# Designing a nanobody against Polaromonas glutathione peroxidase

The target is glutathione peroxidase from Polaromonas, possibly a single domain of it.

Target sequence: MNETPQIPPLPDRLSIDPRSPYHMAAVFEHDVCIRLKDKERLDVYEYCISEGWVKVPAGKSLDRKGYPLLIKLTGKVEAFYR

Starting nanobody, numbered sequentially like the target: EVQLVESGGGLVQAGGSLGLSCSASGLIISFFLMGWYRQAPGKQREFVARIGPFGSTDYADTVKGRFTISRDNAKNTVYLQMNSLKPEDTAVYYCSSDNEDDADYWGQGTLVTVSS

Predicted complex (target, then binder):
């Protein structure tokens, strides 16, 4: 009787942007780790495992709402809960 | 505007534990690389821990295994759980919202004192 709430499986594609169709609020109740080419990246805003890319900030530029401008980096993507 | 407010500091015995909180307003923490830094008297401010938009974490070698950064995006709050505290951990702890030492936003700090 000490069950914790079920942790949702990590999706193939996930975005932190709540305006994105790939946003899943329940996942972000947990800490998600992302690796690109076997190296952990702390600055990932969106990933897609099957297509092999992540989106990260393009330098320090932000739009007027404080959202980072993003670029796509390609390679092997892994995602897992910490 | 933007405010970061640290809390939870205090006096604790060596080997003890303490949890810090950083409440943010005027920004959404999930869009930032949030972090904890500390500064002991007469020393440079040093990195402690950081957490990225997806929750990936990084730690200074001196705290790895003892400190845990976390967050609650719904409460717009970042946490630092400090276990196995040592006198060398005594410092003012600062919350930040930036990608390195170029933080645009810093809190006022919360003092942690670890006695032997």
């Amino acid at each position: 009787m000490n069950e914790t709430p079920q942790i949702p499986p990590l999706p193939d594609r996930l975005s932190i942007d709540p305006r994105s169709p790939y946003h899943m609020a329940a996942v972000f109740e947990h800490d998600v780790c992302i690796r690109l080419k076997d190296k952990e990246r702390l600055d990932v805003y969106e990933y897609c495992i099957s297509e092999g890319w992540v989106k990260v900030p393009a330098g320090k530029s932000l739009d007027r709402k404080g959202y980072p401008l993003l670029i796509k980096l390609t390679g092997k993507v892994e995602a897992f809960y910490r | 505007e933007v405010q970061l407010v640290e809390s939870g500091g205090g006096l604790v015995q060596a080997g003890g534990s303490l949890g810090l909180s950083c409440s943010a307003s005027g920004l959404i923490i999930s869009f930032f690389l949030m972090g904890w830094y500390r500064q002991a008297p007469g020393k440079q401010r040093e990195f402690v821990a950081r957490i990225g938009p997806f929750g990936s974490t990084d730690y200074a070698d001196t705290v790895k295994g003892r400190f845990t950064i976390s967050r609650d995006n719904a409460k717009n709050t970042v946490y630092l759980q400090m276990n196995s505290l040592k006198p060398e951990d005594t410092a003012v702890y600062y919350c930040s919202s930036d990608n390195e030492d170029d933080a645009d936003y810093w809190g006022q700090g919360t003092l942690v004192t670890v006695s032997s």

All structures and binding outcomes here are predictions drawn from modeled complexes, not measurements.

## Step 1

Is changing the binder's E to N at position 100 worthwhile for binding?

Prediction: Yes, binding improves, and this variant becomes the baseline. The starting design has no reliable placement on the target, and N100, in the CDR3 loop, makes no consistent contact. Removing a negative charge may help, but the contacts offer no explanation.

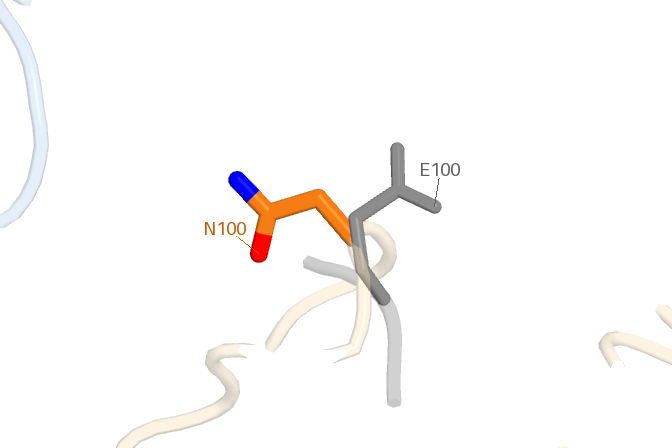
E to N at position 100, with the old side chain gray and the new one orange; target residues, blue in these close-ups, are too distant to appear. In every panel, a dashed line is a polar contact in that particular model; some don't hold up in repeat predictions, and the text doesn't count them.

## Step 2

Which way, if any, does D to L at position 104 move binding?

Prediction: Sharply upward, giving a new baseline. In CDR3, D104 only grazes target K60, whereas L104 rests against G59 and K60 and hydrogen-bonds to K60 through its backbone.

The wider interface shifts too. Binder F32 gains target P57 and P68, and binder Y105 gains K60, while binder F31, P53 and F54 give up contacts with target Y45 or S15. Shedding another negative charge may let the loops settle differently.

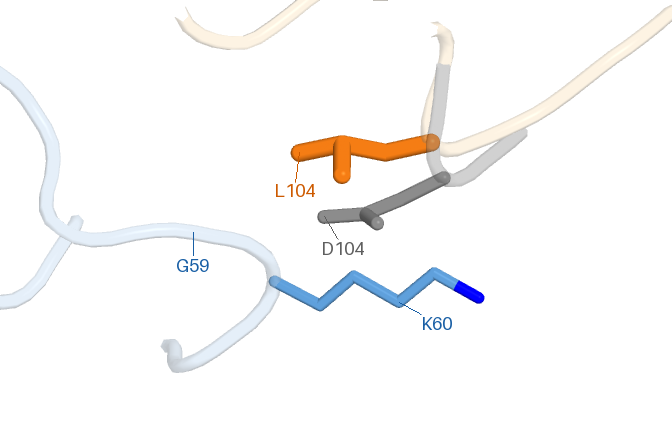
D to L at position 104 beside target G59 and K60, with the old binder laid onto the new pose.

## Step 3

Does F to W at position 54 hurt the binder's grip?

Prediction: Yes, severely, so F54 stays. This CDR2 residue sits in a hydrophobic pocket of target L14, F28, V32, I34, V44, Y45 and Y47, with a backbone hydrogen bond to V32. With tryptophan, no convincing complex forms. Its double ring is probably too bulky.

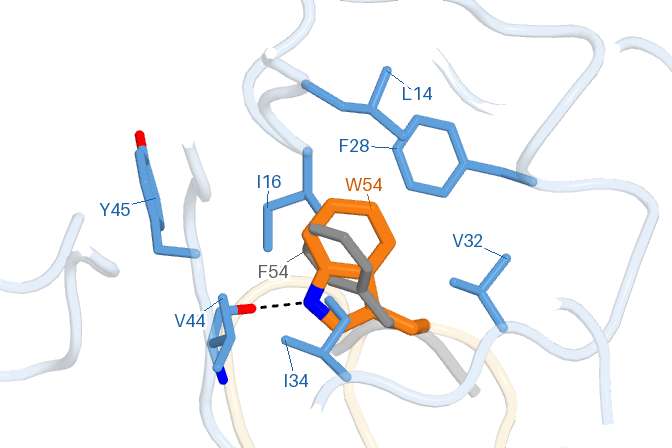
F to W at position 54 among target residues including L14, F28, V32 and Y45.

## Step 4

Is binding better after F to Y at position 54 together with T to S at position 57?

Prediction: No, it is worse, and neither change is kept. Y54 retains the pocket contacts, adds target I16 and hydrogen-bonds to the backbones of L14 and Y45. Also in CDR2, S57 loses threonine's faint contact with target L42 and R82. Burying a polar hydroxyl may be costly, but this step cannot separate the changes.

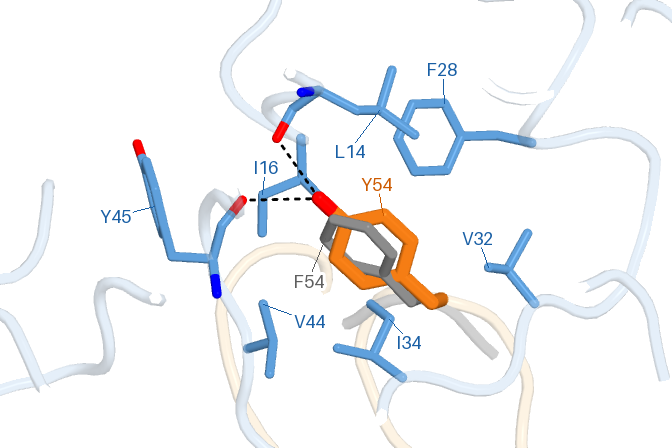
F to Y at position 54, with target residues including L14, I16, V32 and Y45.

## Step 5

Is the variant with F to M at position 31 better, worse or tied?

Prediction: Much worse, so the baseline stands. In CDR1, F31 lies against target I16, P18, Y45, Y67 and P68. Methionine loses P18, though its backbone gains a hydrogen bond to Y45.

Elsewhere, binder P53 picks up target Y45 and binder F54 picks up I16, but binder F32 and Y105 lose P57 and K60, respectively. A flat ring seems to suit this proline- and tyrosine-rich patch better than a flexible chain.

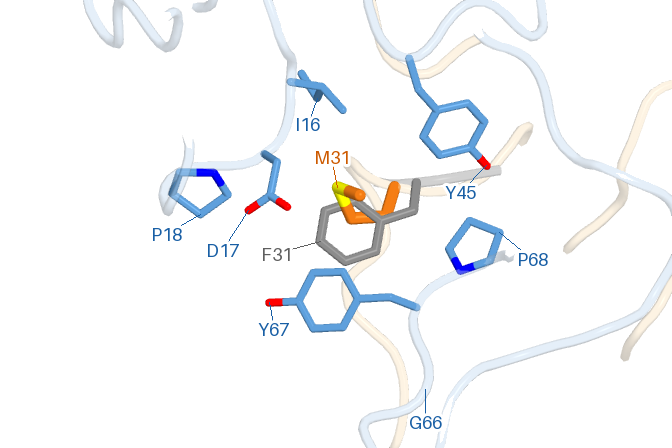
F to M at position 31, near target I16, P18, Y45, Y67 and P68.

## Step 6

Does F to L at position 32 gain or lose affinity?

Prediction: It loses a great deal, and F32 is retained. This CDR1 ring presses on target P57, L62 and P68, while leucine holds no lasting contact, probably for lack of reach and breadth. Binder F54 gains target I16, but binder L104 and Y105 slip off G59 and K60, respectively.

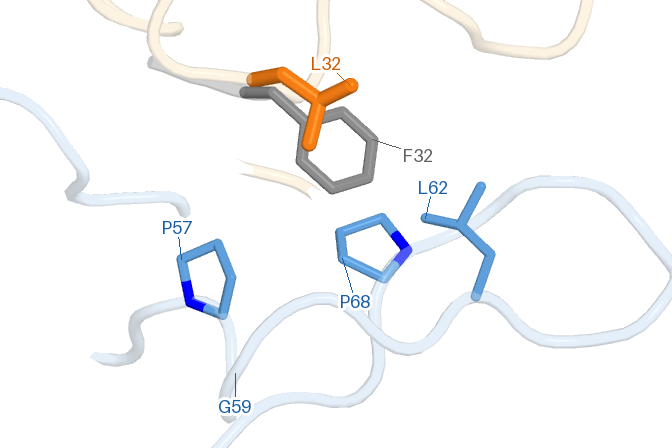
F to L at position 32, with target P57, G59, L62 and P68.

## Step 7

Is S to E at position 30 worth adopting?

Prediction: Yes, binding improves, and E30 joins the baseline. Serine at this CDR1 position just brushes target I16. Glutamate leans against it, and binder F54 now reaches I16 too. No salt bridge appears, so the benefit plausibly comes from the longer side chain's carbon atoms.

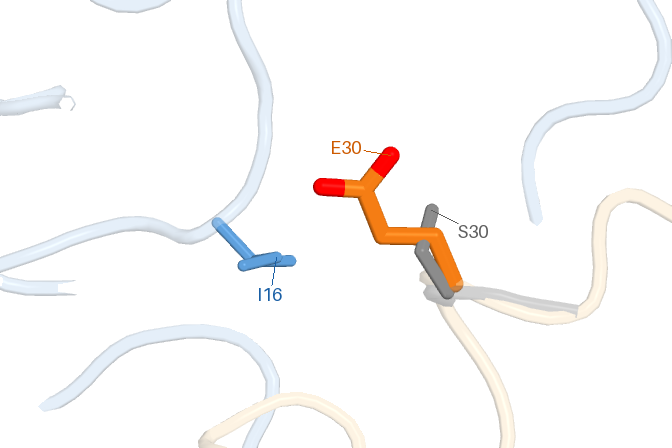
S to E at position 30 beside target I16.

## Step 8

In what direction does D to E at position 102 move binding?

Prediction: It stays about level, and D102 remains. Neither residue contacts the target consistently from this CDR3 position. With the charge preserved, the extra length has little to act on.

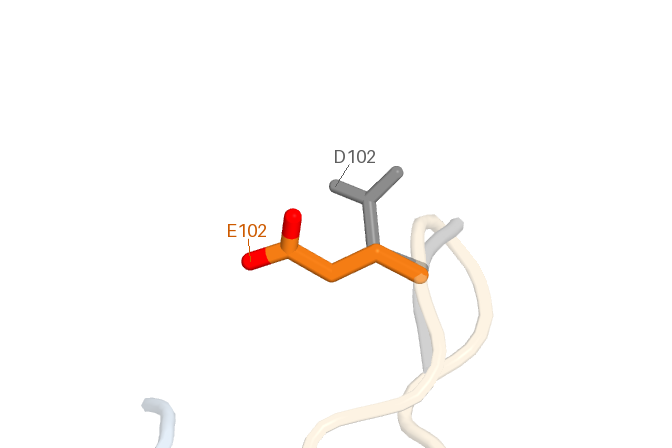
D to E at position 102, with no target residue close enough to draw.

## Step 9

Does L to K at position 33, combined with Y to F at position 105, weaken the grip?

Prediction: Yes, greatly, and both are dropped. In the baseline, CDR1's L33 sits against target L42 and D43, while CDR3's Y105 lies on target K60 and hydrogen-bonds to its backbone. The variant has no dependable binding position. A charge beside L42 or the missing hydroxyl could be responsible; the pairing leaves this open.

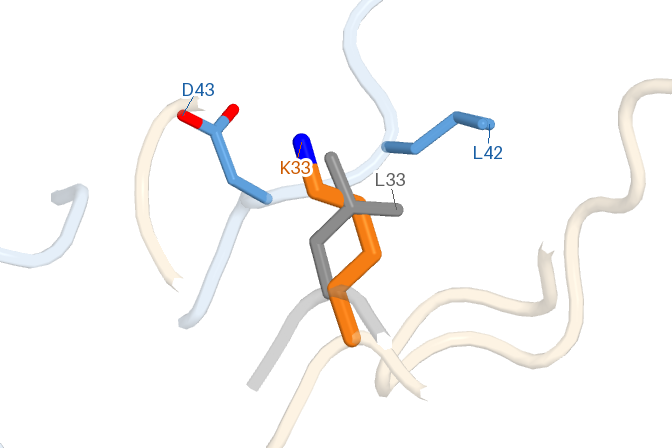
L to K at position 33, near target L42 and D43.

## Step 10

Is binding better after F to D at position 31?

Prediction: No, it is far worse, so F31 stays. The model can no longer place the binder with confidence. Small, charged aspartate presumably cannot replace a ring across the largely nonpolar surface of target I16, P18, Y45, Y67 and P68.

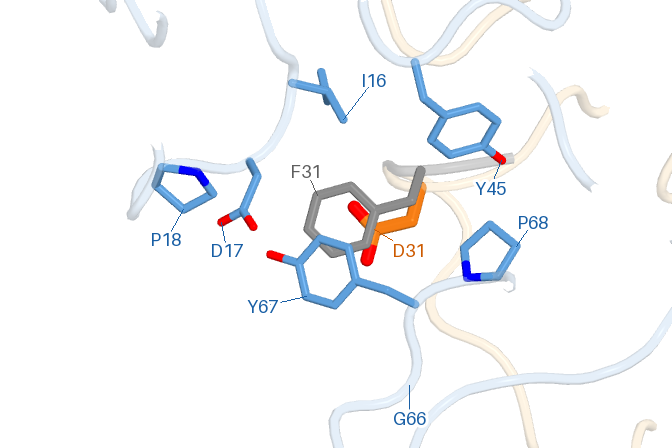
D replaces F at position 31, near target I16, P18, Y45, Y67 and P68.

## Step 11

Is F to L at position 31 a win, a loss or a tie?

Prediction: A loss, leaving the baseline unchanged. Leucine keeps target I16, Y45, Y67 and P68 but misses P18, and binder N100 loses a hydrogen bond to the backbone of target L42. Hydrophobicity alone appears insufficient here. The contacts do not clearly explain why leucine costs less than methionine.

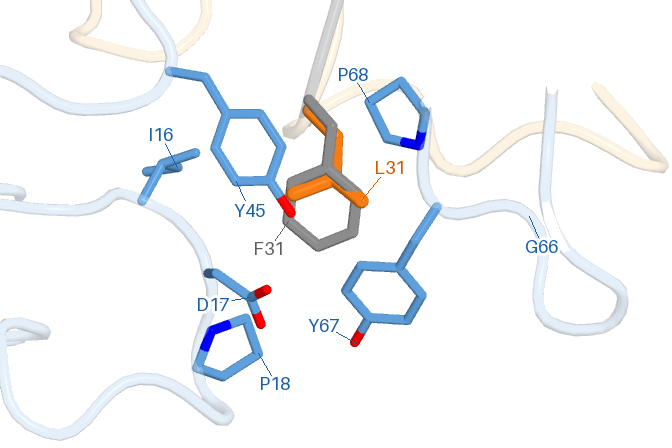
F to L at position 31, alongside target I16, P18, Y45, Y67 and P68.

## Step 12

Does P to I at position 53, with S to A at position 56, raise or lower affinity?

Prediction: It raises affinity, and both CDR2 changes enter the baseline. P53 touches target I16 and D43. I53 extends this to V44, Y45 and P57 and forms a backbone hydrogen bond with L42, plausibly because isoleucine has the backbone NH that proline lacks.

A56 gives up serine's hydrogen bond to the backbone of target V32 and only skims that residue and its surroundings. Binder D58 and N100 lose their links to target L42. Position 53 offers the more obvious explanation, but neither change is tested alone.

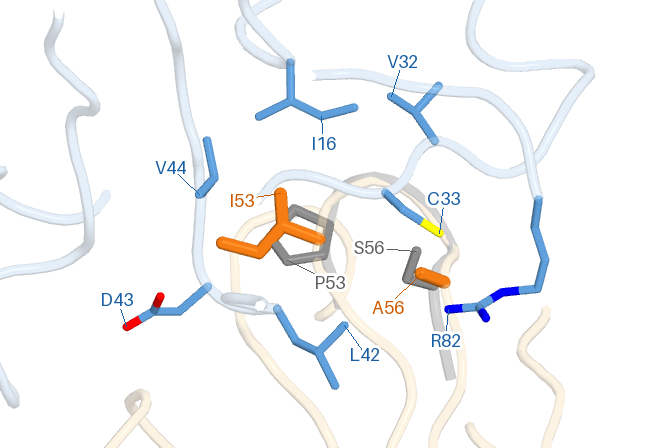
P to I at position 53 and S to A at position 56, with target residues including I16, V32, L42, D43 and V44.

## Step 13

Would Y to L at position 105 be worth keeping?

Prediction: Not especially; binding barely changes, and Y105 stays. Leucine still rests on target K60 but loses the hydrogen bond to its backbone, while binder N100 regains its bond to target L42. The hydroxyl thus looks dispensable, which points suspicion at K33 in step 9.

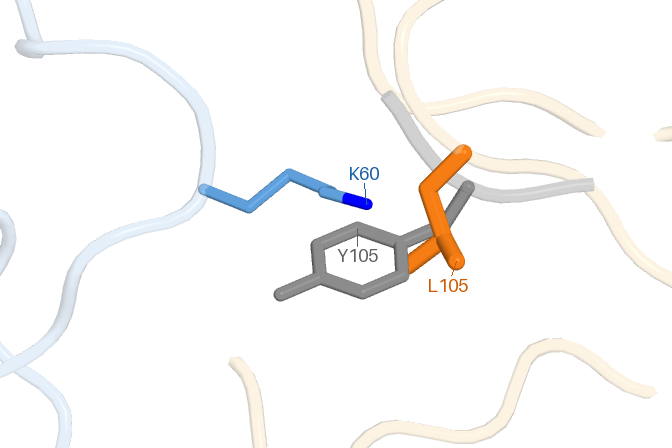
Y to L at position 105 beside target K60.

## Step 14

Which way does binding move with F to W at position 54 plus L to E at position 104?

Prediction: Steeply downward, and neither is kept. With no credible complex, F54's pocket contacts and L104's hold on target G59 and K60 have no clear replacements. W54 alone has a similar effect in step 3, so little can be learned about E104.

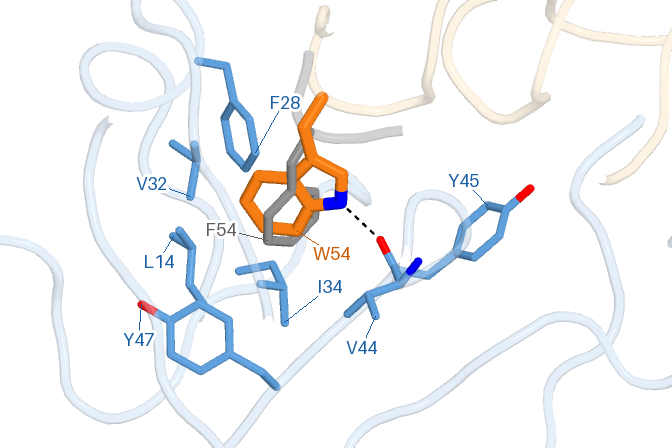
F to W at position 54, surrounded by target residues including L14, F28, V32 and Y47.

## Step 15

Does F to D at position 54 harm binding?

Prediction: Yes, badly, and the baseline stands. The binder again lacks a reliable placement. Aspartate would leave much of the pocket around target L14, F28 and I34 empty, and burying its charge there is likely to be expensive.

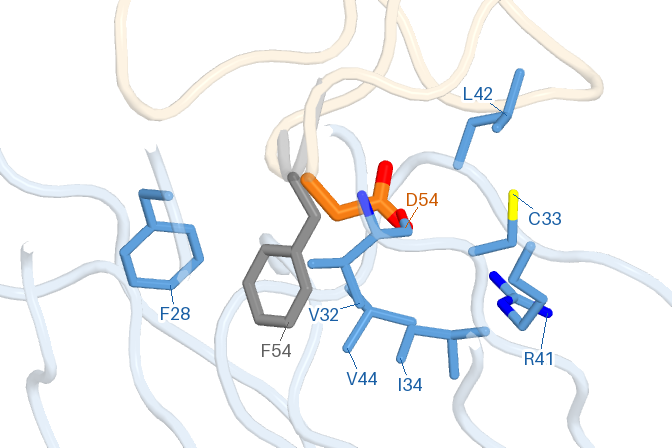
F to D at position 54, laid onto the earlier design's pose, with target residues including F28, V32, I34 and V44.

## Step 16

Is binding better after L to G at position 104?

Prediction: No, it is about the same, and L104 remains. Glycine loses target G59 and the hydrogen bond to K60, which it only grazes. Binder N100 also loses its packing on target R41 and its hydrogen bond to D43.

Since leucine's contacts seem expendable in this baseline, the gain in step 2 may owe more to removing aspartate than to adding leucine.

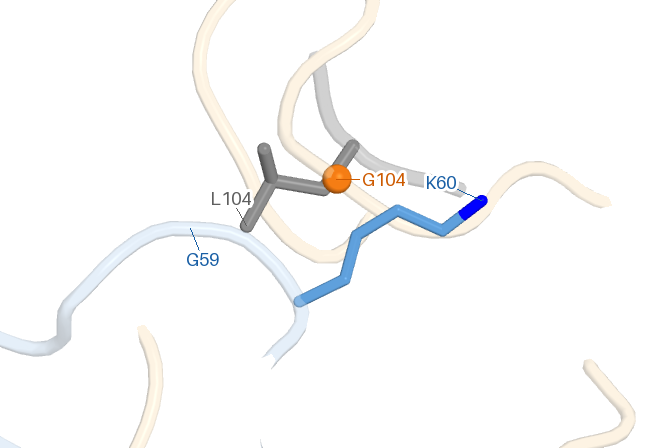
L to G at position 104 beside target G59 and K60.

## Step 17

Does F to Y at position 54, on its own, come out better, worse or tied?

Prediction: Worse, so F54 is retained. Tyrosine again hydrogen-bonds to the backbones of target L14 and Y45, but here loses I16 and the backbone bond with V32. New contacts from binder N99 to target D43 and P57, and from binder N100 to L42, do not compensate. The pocket apparently fits a plain phenyl ring best.

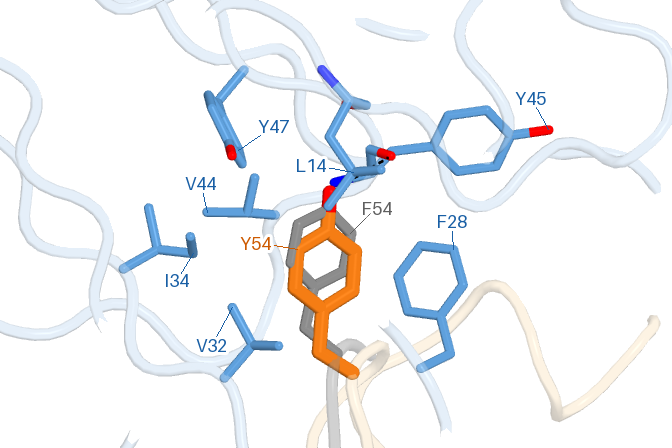
F to Y at position 54, among target residues including L14, V32, Y45 and Y47.

## Step 18

Does N to T at position 99 gain or lose affinity?

Prediction: It gains, becoming the new baseline. In CDR3, N99 lightly touches target D43, and T99 brushes both D43 and P57. Binder N100 recovers its hydrogen bond to the backbone of target L42. Branched threonine may steady the loop, though that bond also returns in steps 13 and 17 without an improvement.

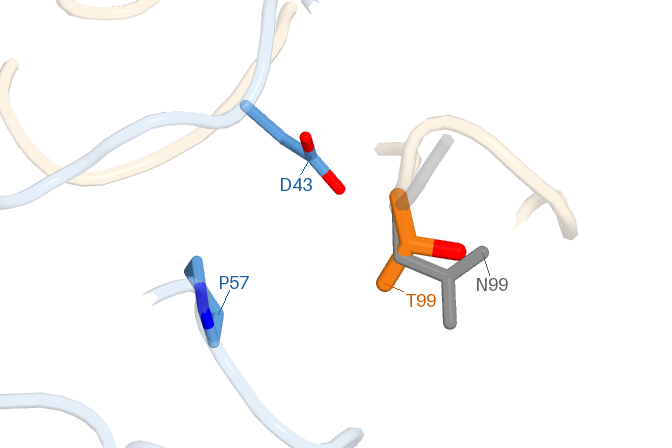
N to T at position 99, near target D43 and P57.

## Step 19

Is I to V at position 29 a change worth making?

Prediction: Not particularly; binding holds about steady, and I29 stays. Neither side chain at this CDR1 position keeps contact with the target, so trimming a methyl group probably leaves the interface undisturbed.

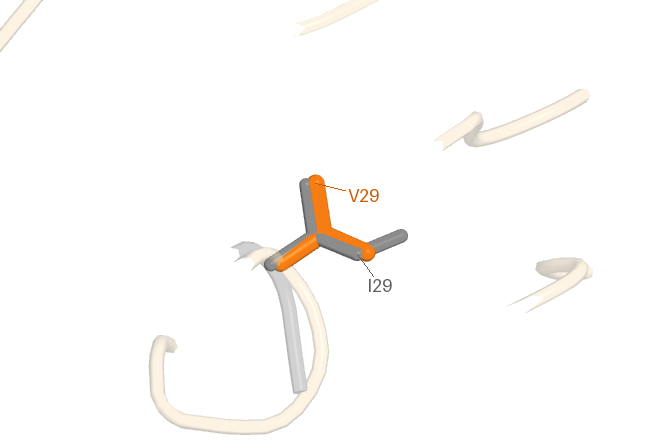
I to V at position 29, with no target residue near enough to show.

## What does this target want from a binder?

The best design is the one from step 18. It carries S to E at position 30, P to I at 53, S to A at 56, N to T at 99, E to N at 100 and D to L at 104. Its interface is modeled with confidence, and its predicted binding is far better than at the start.

Final sequence: EVQLVESGGGLVQAGGSLGLSCSASGLIIEFFLMGWYRQAPGKQREFVARIGIFGATDYADTVKGRFTISRDNAKNTVYLQMNSLKPEDTAVYYCSSDTNDDALYWGQGTLVTVSS

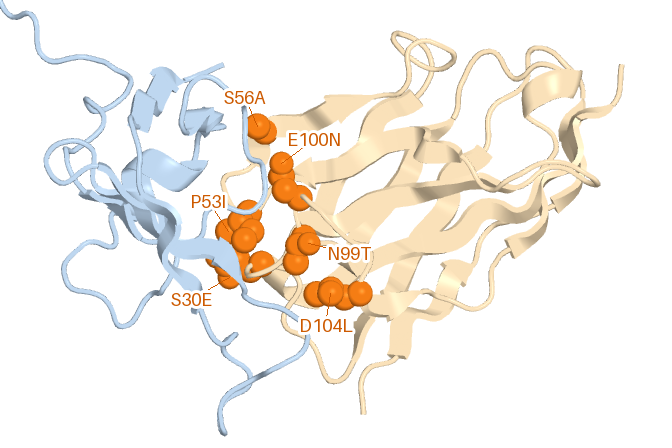
The whole final complex, with the target pale blue, the binder pale orange and side chains that differ from the start as orange spheres.

The predictions favor an interface built on the binder's phenylalanines. F54 fills the hydrophobic pocket that includes target L14, F28, V32, I34 and Y47. F31 covers target I16, P18, Y45, Y67 and P68, and F32 lies on P57, L62 and P68.

Around these, they favor a longer side chain at binder position 30 to reach target I16, I53 paired with A56, and probably a nonpolar residue at 33 against target L42. In CDR3, they favor neutral residues at 100 and 104, and threonine at 99. Binder N100 hydrogen-bonds to target L42 and D43, while binder D101, never varied, forms a salt bridge with target R41. Positions 29, 102 and 105 tolerate the single changes tried, and 104 accepts glycine.

The predictions argue against aspartate at 31, 54 or 104, against trading the rings at 31 or 32 for aliphatic chains, and against enlarging F54, even when that adds hydrogen bonds.